The starting design is a nanobody of 117 residues, posed against a RelE/ParE family toxin from Pseudomonadota, the toxin half of a bacterial toxin-antitoxin pair. Everything below, structures and outcomes alike, is computed by a structure prediction model and has not been tested by experiment. Residues are numbered sequentially along each chain as shown, not by an antibody numbering scheme.

Target sequence: MSAYHVEIAPGAERDIQEAFLWYVERNRLMADAFRAEVFDSIDRVGTSPLGKAADTLGNRSRVLHRFPYSVVYEVTENTVTILAVAHHRRLPGYWRAKTQR

Starting design: DVQLVESGGGVVQPGGSLRLSCVASGYTDLPFNAGWYRQAPGKEREKVAHIWWFGYALYADSAKGRFTISRDESKNTVYLQMNSLRPEDTAAYYCRARDGDGTAEYWGQGTLVTVSS

Structure prediction before any mutation:
Amino acid sequence: MSAYHVEIAPGAERDIQEAFLWYVERNRLMADAFRAEVFDSIDRVGTSPLGKAADTLGNRSRVLHRFPYSVVYEVTENTVTILAVAHHRRLPGYWRAKTQR
Amino acid sequence: DVQLVESGGGVVQPGGSLRLSCVASGYTDLPFNAGWYRQAPGKEREKVAHIWWFGYALYADSAKGRFTISRDESKNTVYLQMNSLRPEDTAAYYCRARDGDGTAEYWGQGTLVTVSS
């Protein structure tokens, strides 16, 4: 097995939903593009999760190409957990409270 | 109320294929996640595949490479394409849906898949 097991935390799913619905109300083509980029980013993270350096809290991130969001994740053995899909203006670490609740 | 109706089960020989469908009714235009579970006689129900509303899919190890979950948003339908079926895939297959915030969960009544010669 060359691929990691991917898990998506409830907070990350909520982040994606909130962003998607925001774009739907403004521009459906951008909403569809956002959803597609999130999908591609999660897939790439699940395939090669160690290509990004971990920070001091063990978090790694991948920036989306066309949107001011990053996929934030952690790696534990063979599992990649998607913690957040964070808008770049949000406070770092907000996802820790969501995932622990 | 939300209702899930599975179809597409049946009897098939080893190596055959089946396509299961799960039609959801009563949903608004809110996103929902979906999955397929199965339960063989005398065994616990196990997850087979899951697909989030944004299209990302995951599979149990027993299903990888043989099964594909997909969805058609225009028909509120989730599919499970099952290829290269084996006798150990014999089970009742259940569709599960969960809204995007995870507060509500729905199950279908199941469709039987039998793989035997």

The modelled nanobody leans on the target mainly through its second loop, CDR2. There W52 packs against the target's I8 and E13, W53 against I16, Q17, F20 and R35, and F54 against I8, I16, R35 and I42. Y56 covers V6, F39, I42 and D43, and L58 rests on V6. Around this largely greasy centre are polar contacts: N33 in CDR1 hydrogen-bonds to E13, R98 in CDR3 forms a salt bridge with the same E13, and the framework residue E73 pairs with R35. The target therefore offers a hydrophobic surface edged with charge, and each variant below changes how the nanobody meets it.

The first variant, W52Y + F54L + G55D, changes three neighbours in CDR2. Predicted binding is essentially unchanged, so the starting design stays the best design so far. Y52 keeps the packing on I8 and E13 and adds a hydrogen bond to the backbone of I8. L54 moves to F20, R35 and F39, while D55 only grazes R35. The whole pose shifts, and W53 loses its packing on I16 and R35. Gains and losses may roughly cancel, though the contacts cannot prove it.

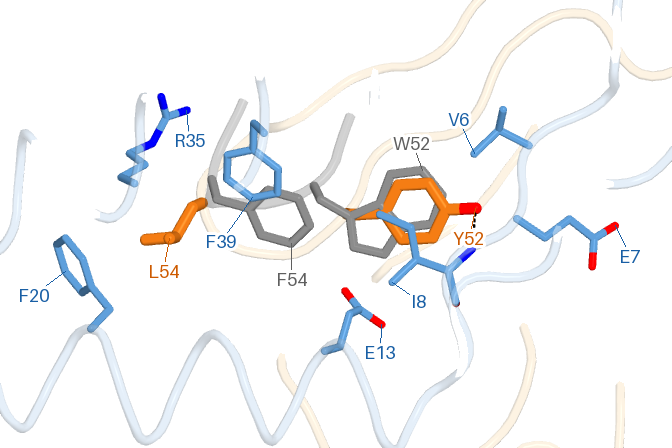
W52Y + F54L beside I8, E13, F20, R35 and F39 of the target, with old side chains gray, new ones orange and target residues blue. Throughout, dashed lines are the polar contacts of just the one model drawn; the text follows the consensus of the predictions, so the two can differ.

Next comes W52Y + G55H, again in CDR2. The modelled interface improves, and both mutations are carried forward in the new best design so far. Y52 packs on I8 and E13 just as W52 did, and H55 brushes F39 much as G55 did, while F54 gives up its contact with I42. Nothing in this list accounts for the gain. It shows only that a smaller, more polar aromatic ring is accepted at 52 in this pairing.

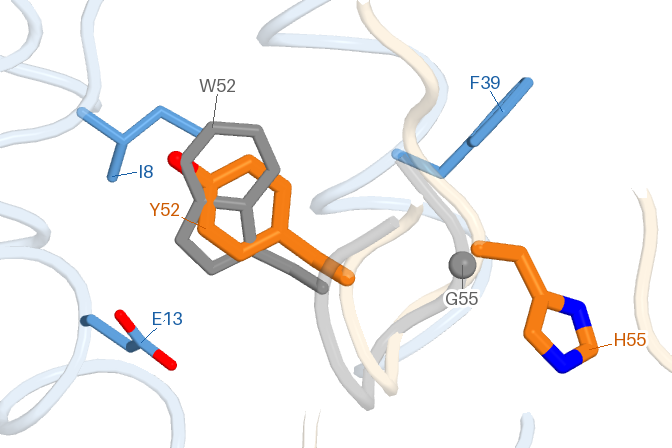
W52Y + G55H, drawn with target residues I8, E13 and F39.

The variant Y56D + D99G pairs a CDR2 mutation with one in CDR3. It is predicted to destabilize the complex severely, and neither mutation is kept. Y56 had been packing on V6, F39, I42 and D43, whereas D99 had only light contact with E13. The model gives no reliable placement for the altered residues. A likely factor is that aspartate swaps a broad ring for a small negative charge close to the target's own acidic D43, but the two mutations were not separated.

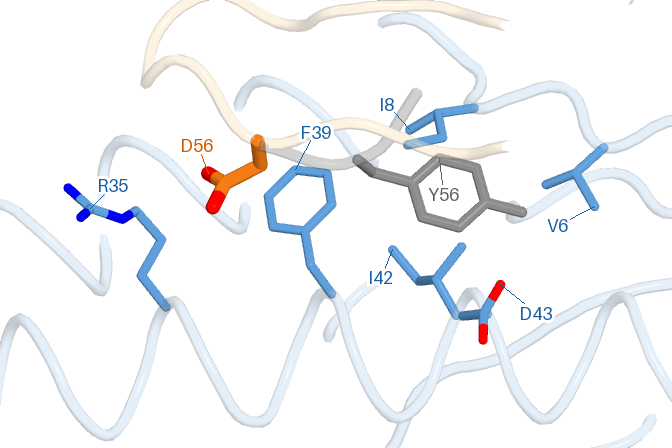
Y56D, drawn with V6, F39, I42 and D43 of the target.

In Y52I + L58S, both mutations lie in CDR2. Predicted binding is greatly reduced, and the best design so far stands. Y52 had packed on I8 and E13, and L58 on V6; the predicted pose is now too uncertain to show what replaces those contacts. Serine is small and polar, so it probably covers V6 less well than leucine, but the share of the loss due to each mutation is unknown.

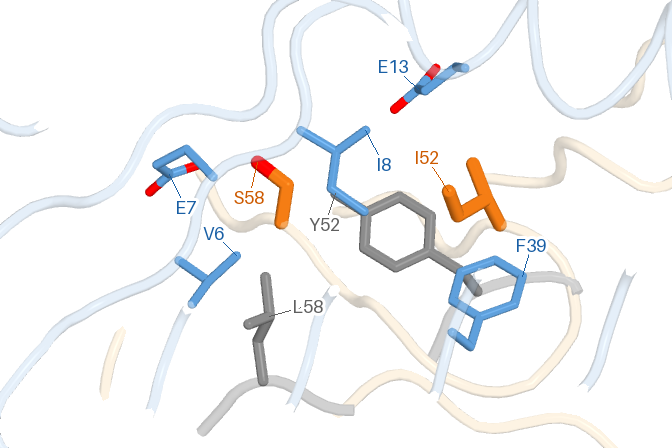
Y52I + L58S, drawn with V6, I8 and E13 of the target.

The variant F54L + H55G + E105D changes two CDR2 residues and one in CDR3. It is predicted to be harmful, and the best design so far is unchanged. L54 exchanges the contacts of F54 with I8, I16 and R35 for packing on F20 and F39 and a backbone hydrogen bond to R35. G55 still only skims F39, and residue 105 has no steady contact with the target either way. As the pose shifts, W53 loses I16 and R35 and Y56 loses V6. That lost packing may outweigh the new hydrogen bonds, including one from Y52 to the backbone of I8.

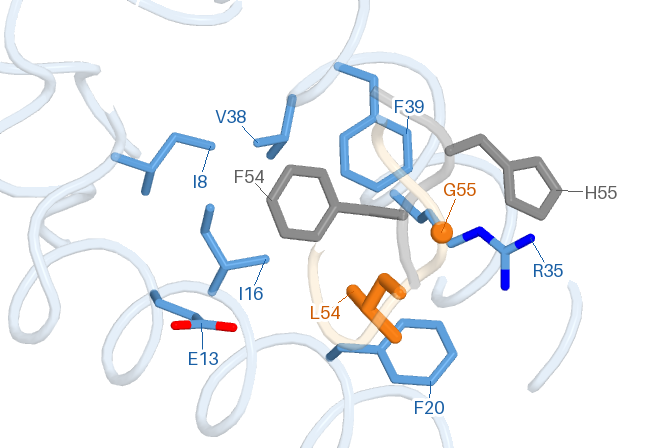
F54L + H55G, drawn with I8, I16, F20, R35 and F39 of the target.

With P31Q + W53Y, one mutation falls in CDR1 and the other in CDR2. The complex is predicted to be strongly destabilized, and both are dropped. P31 had only a glancing contact with Q17, while W53 was spread over I16, Q17, F20 and R35. Tyrosine is smaller than tryptophan and may fill that area less fully, but no dependable new pose is available to check this.

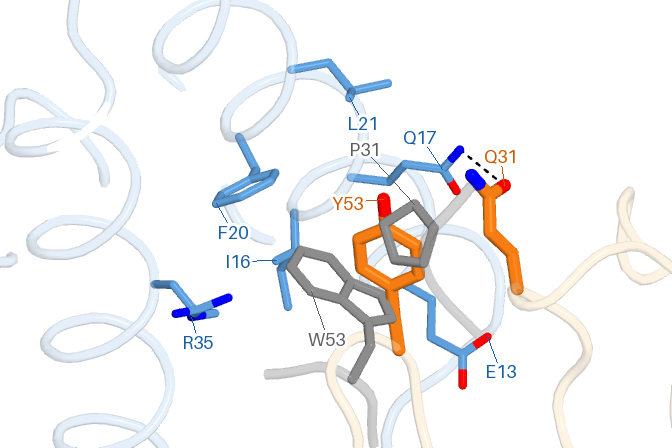
P31Q + W53Y, drawn with I16, Q17, F20 and R35 of the target.

The variant Y52H + Y56F + G100V alters two tyrosines in CDR2 and a glycine in CDR3. The modelled interface deteriorates, and the best design so far is retained. Before the change, Y52 packed on I8 and E13, Y56 covered V6, F39, I42 and D43, and G100 lightly touched E13 and Q17. Phenylalanine keeps the ring of Y56 and loses only its hydroxyl. With three mutations together and no trustworthy pose, the contacts do not say which one does the damage.

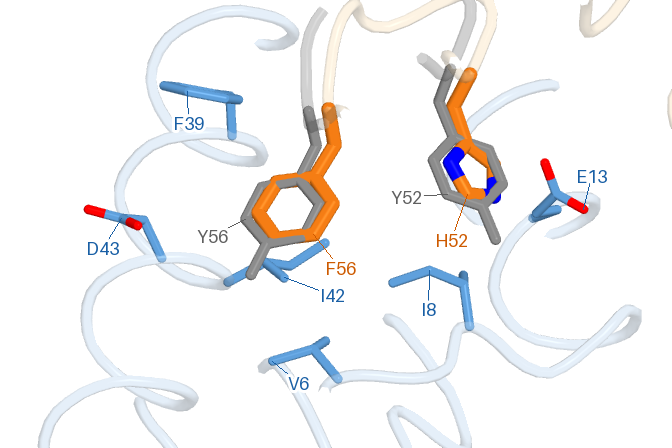
Y52H + Y56F, drawn with V6, I8, E13, F39 and D43 of the target.

Two CDR2 positions change in H55F + L58E. Predicted binding falls sharply, and nothing is carried forward. H55 had made only marginal contact with F39, but L58 was packing on V6. Glutamate puts a negative charge where a greasy side chain had met a greasy valine, a plausible source of trouble, although H55F may contribute and the model offers no clear replacement pose.

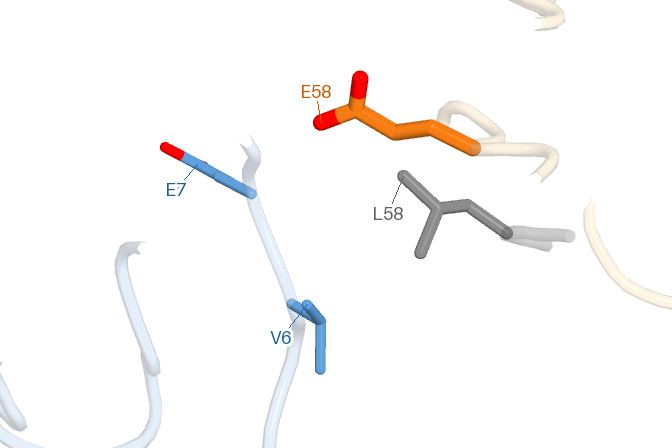
L58E, drawn with V6 and E7 of the target.

The variant P31G + Y56R joins a CDR1 mutation to one in CDR2. It is predicted to be very harmful, and the best design so far remains in place. P31 had touched Q17 only in passing, while Y56 was packing on V6, F39, I42 and D43. Arginine could in principle attract the acidic D43, yet it has no aromatic ring to lay against the hydrophobic residues. That may matter more, though the new contacts cannot be read with confidence.

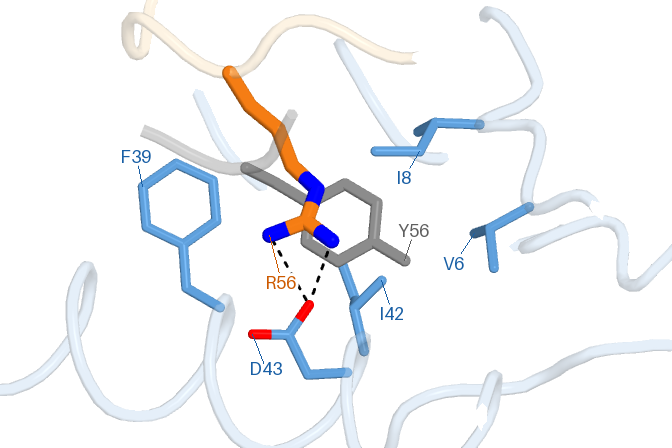
Y56R, drawn with V6, F39, I42 and D43 of the target.

W53F + F54L changes adjacent residues in CDR2. The outcome is a predicted loss of stability, plain but not drastic, and neither mutation is adopted. W53 had packed on I16, Q17, F20 and R35, and F54 on I8, I16 and R35. Both replacements are hydrophobic but smaller, so reduced coverage is one possible reason; the uncertain pose leaves it open.

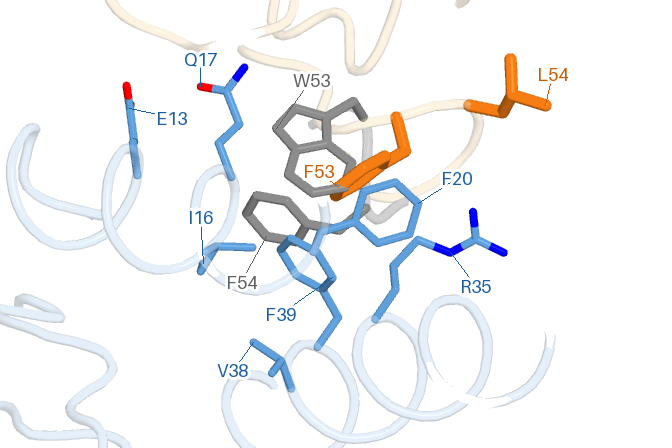
W53F + F54L, drawn with I16, Q17, F20, R35 and F39 of the target.

The variant F54L + G100L puts leucine into both CDR2 and CDR3. Predicted binding is much reduced, and the best design so far is kept. F54 had been packing on I8, I16 and R35, and G100 had grazed E13 and Q17. Both new residues are hydrophobic, which by itself would suit much of this surface. The contacts therefore do not explain the size of the loss, and the model does not place either leucine securely.

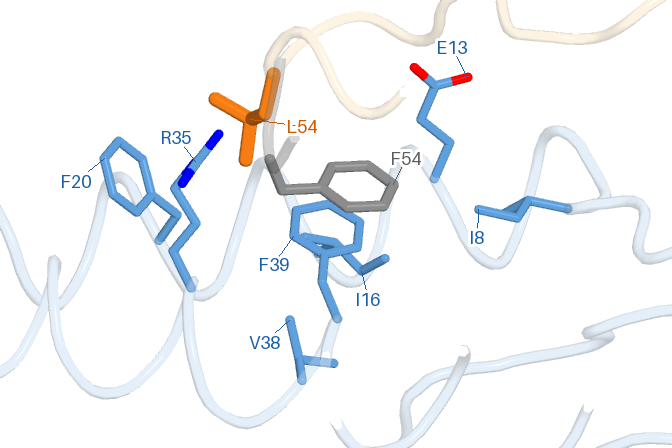
F54L, drawn with I8, I16, F20, R35 and F39 of the target.

In H55Q + Y56W, two neighbouring CDR2 residues are replaced. The change is predicted to weaken the complex, so the best design so far still holds. H55 had little contact beyond F39, while Y56 packed on V6, F39, I42 and D43. Tryptophan remains aromatic but is bulkier than tyrosine and may not fit the same space. With no firm pose and a second mutation present, that is only a suggestion.

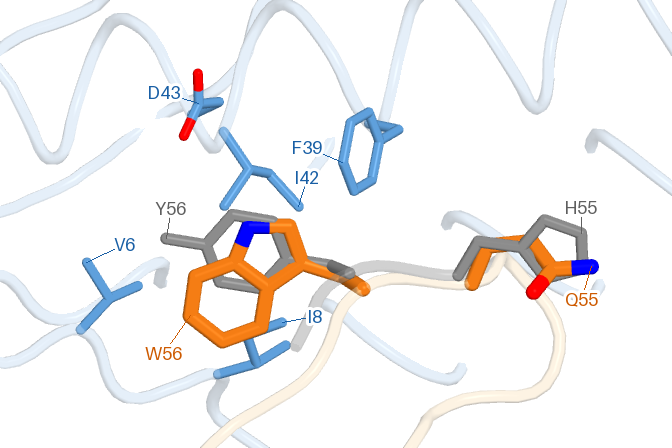
H55Q + Y56W, drawn with V6, F39, I42 and D43 of the target.

W53I + F54L again changes the adjacent pair in CDR2. The modelled interface improves, and both mutations join the best design so far. I53 packs on E13, I16 and Q17 and makes a backbone hydrogen bond to E13, giving up W53's contacts with F20 and R35. L54 packs on F20, R35 and F39, with a backbone hydrogen bond to R35. The pose shifts: Y56 gains packing on I8 and a hydrogen bond to D43 but leaves V6, and the salt bridge from E73 to R35 disappears. One reading is that the two smaller side chains share the greasy surface well. With L54 in both, isoleucine at 53 is predicted to do better than phenylalanine.

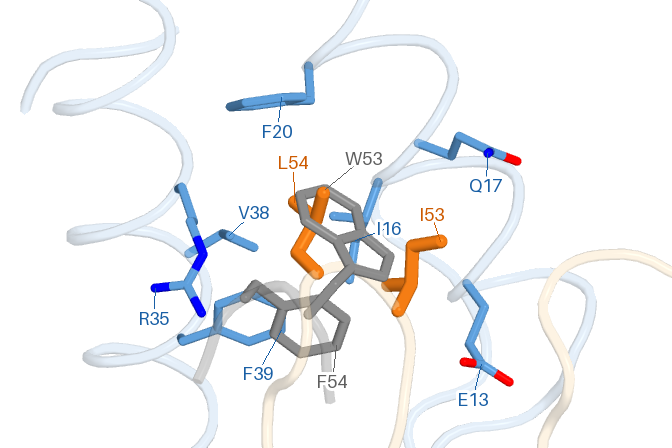
W53I + F54L, drawn with E13, I16, Q17, F20, R35 and F39 of the target.

The variant A34G + G100L touches CDR1 and CDR3. It is predicted to be harmless but no more than that, and the best design so far is not replaced. Residue 34 has no steady contact with the target before or after. At 100, the backbone hydrogen bond to R14 survives, and the leucine side chain adds no packing. With the contacts essentially preserved, an unchanged result is unsurprising.

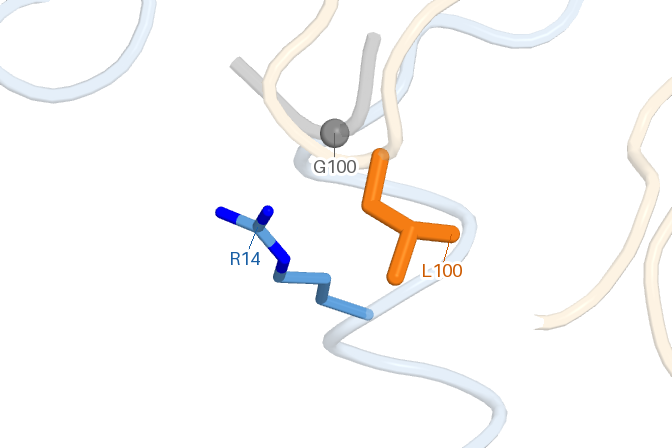
G100L, drawn with R14 of the target.

P31S + N33S + G100L combines two CDR1 mutations with one in CDR3. Predicted binding is improved, and all three mutations enter the best design so far. S31 hydrogen-bonds to Q17, which P31 had merely touched. S33 keeps the hydrogen bond to E13 that N33 made. L100 retains its backbone hydrogen bond to R14 and now packs on E13, while R98 shows a salt bridge with E13 and a hydrogen bond to the backbone of I8. The added polar contacts probably help, but no single mutation can claim the gain.

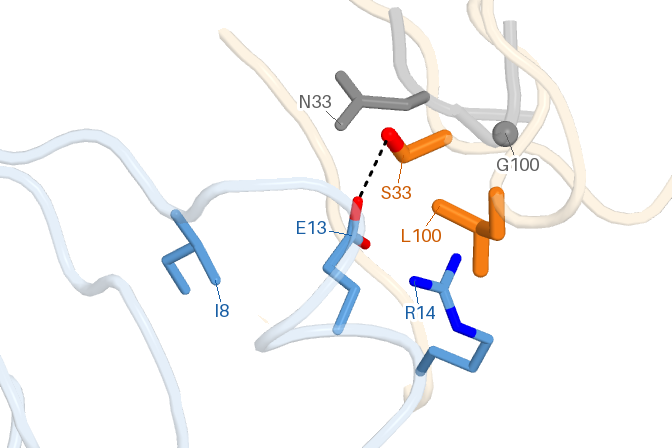
N33S + G100L, drawn with I8, E13 and R14 of the target.

The variant S33N + L54R + Y56W covers one CDR1 position and two in CDR2. It is predicted to destabilize the complex severely, and none of it is kept. S33 had hydrogen-bonded to E13, L54 had packed on F20, R35 and F39, and Y56 had both packed against D43 and hydrogen-bonded to it. Arginine at 54 would bring a positive charge towards the target's R35, so repulsion is a reasonable suspect, though not the only one. No reliable pose settles the matter.

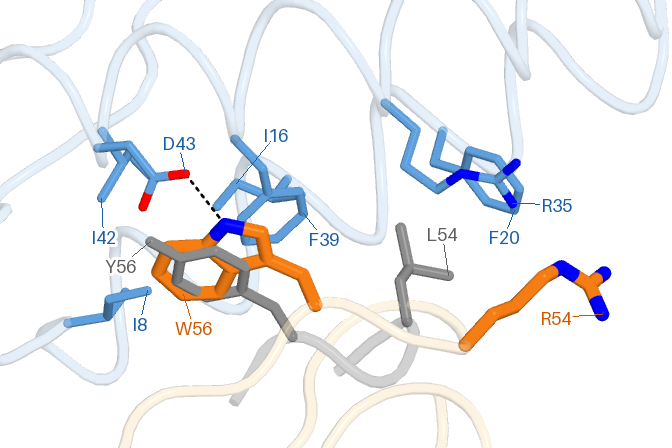
L54R + Y56W, drawn with I8, F20, R35, F39 and D43 of the target.

With Y52N + Y56H + L100P, two CDR2 tyrosines and the CDR3 leucine change together. Predicted binding collapses, and the best design so far is untouched. Y52 had packed on I8 and E13 and hydrogen-bonded to the backbone of I8; Y56 had covered I8, F39, I42 and D43; L100 had packed on E13. Asparagine has no ring and histidine a smaller, more polar one, so lost aromatic packing is a likely contributor, although the model cannot place the new residues well.

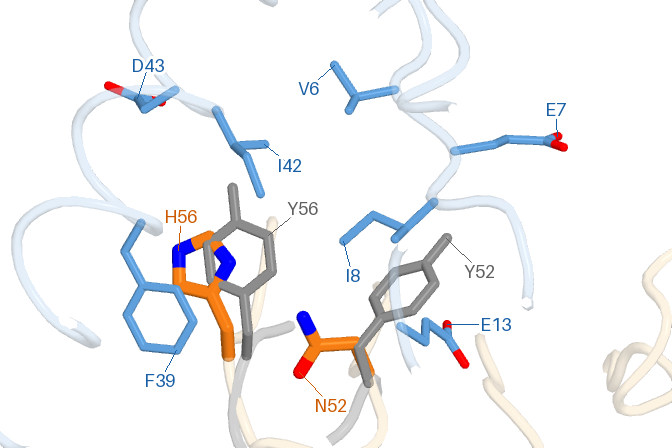
Y52N + Y56H, drawn with I8, E13, F39, I42 and D43 of the target.

The variant H55L + R98T pairs a CDR2 mutation with one in CDR3. It is predicted to be harmful, and neither mutation is accepted. L55 skirts R35 just as H55 did. R98, by contrast, had formed a salt bridge with E13, hydrogen-bonded to the backbone of I8 and packed on P10, and T98 holds no steady contact. Threonine is uncharged and shorter, so losing the pairing with E13 is the likeliest cause.

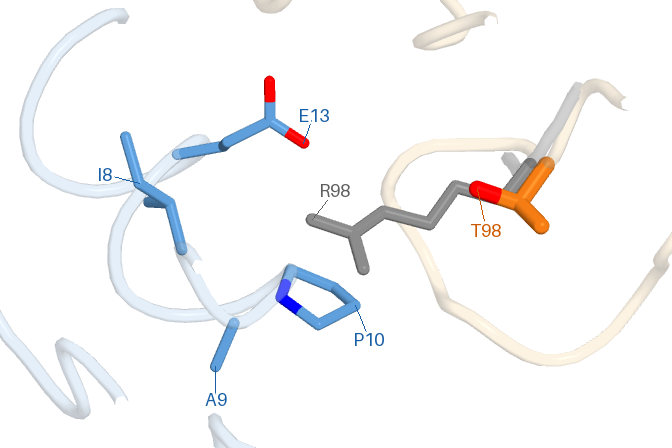
R98T, drawn with I8, P10 and E13 of the target.

The overall best is thus the variant that brought in P31S + N33S + G100L, on top of W52Y, G55H, W53I and F54L. Its predicted binding is far better than that of the starting design, with moderate confidence in the modelled interface.

Best design: DVQLVESGGGVVQPGGSLRLSCVASGYTDLSFSAGWYRQAPGKEREKVAHIYILHYALYADSAKGRFTISRDESKNTVYLQMNSLRPEDTAAYYCRARDLDGTAEYWGQGTLVTVSS

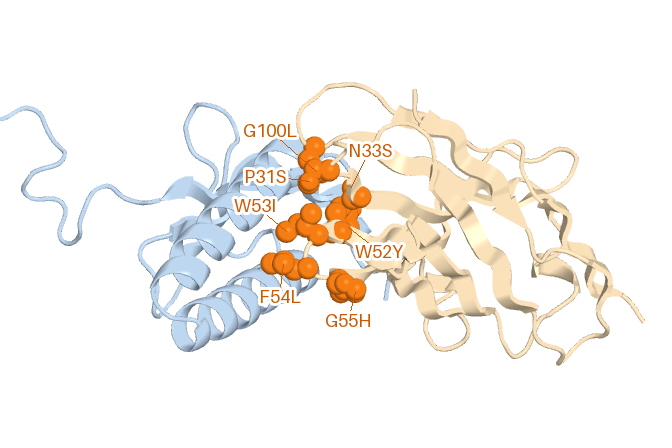
The whole complex, with the target pale blue, the nanobody pale orange and the side chains that differ from the start shown as orange spheres.

What the predictions favor for this target is a compact CDR2 laid on its hydrophobic surface, with polar groups reaching the charged residues around it. Position 56 wants tyrosine, which packs on I8, F39 and I42 and hydrogen-bonds to D43. Aspartate, arginine, histidine, phenylalanine and tryptophan all appeared in variants that lost, though always alongside other mutations. Position 52 also suits tyrosine, beside I8 and E13; isoleucine, histidine and asparagine fared badly there, again in company. Position 58 calls for a greasy side chain against V6, and serine and glutamate are best avoided.

Positions 53 and 54 work as a pair. Isoleucine with leucine is favored, whereas leucine at 54 beside an aromatic residue at 53 never brought a gain, and arginine at 54 risks a clash of charge with R35. Position 55 makes little contact, and its contribution remains unclear.

E13 is the polar hub. Arginine at 98 should be kept to pair with it, and a small hydrogen-bonding residue such as serine at 33 reaches it too. Serine at 31 can engage Q17. Leucine at 100 is favored only in the right surroundings: it came with a large loss beside W53, no change in one later variant and a gain in another. The broader lesson is to match grease with grease and charge with opposite charge, and to judge each mutation together with its neighbours.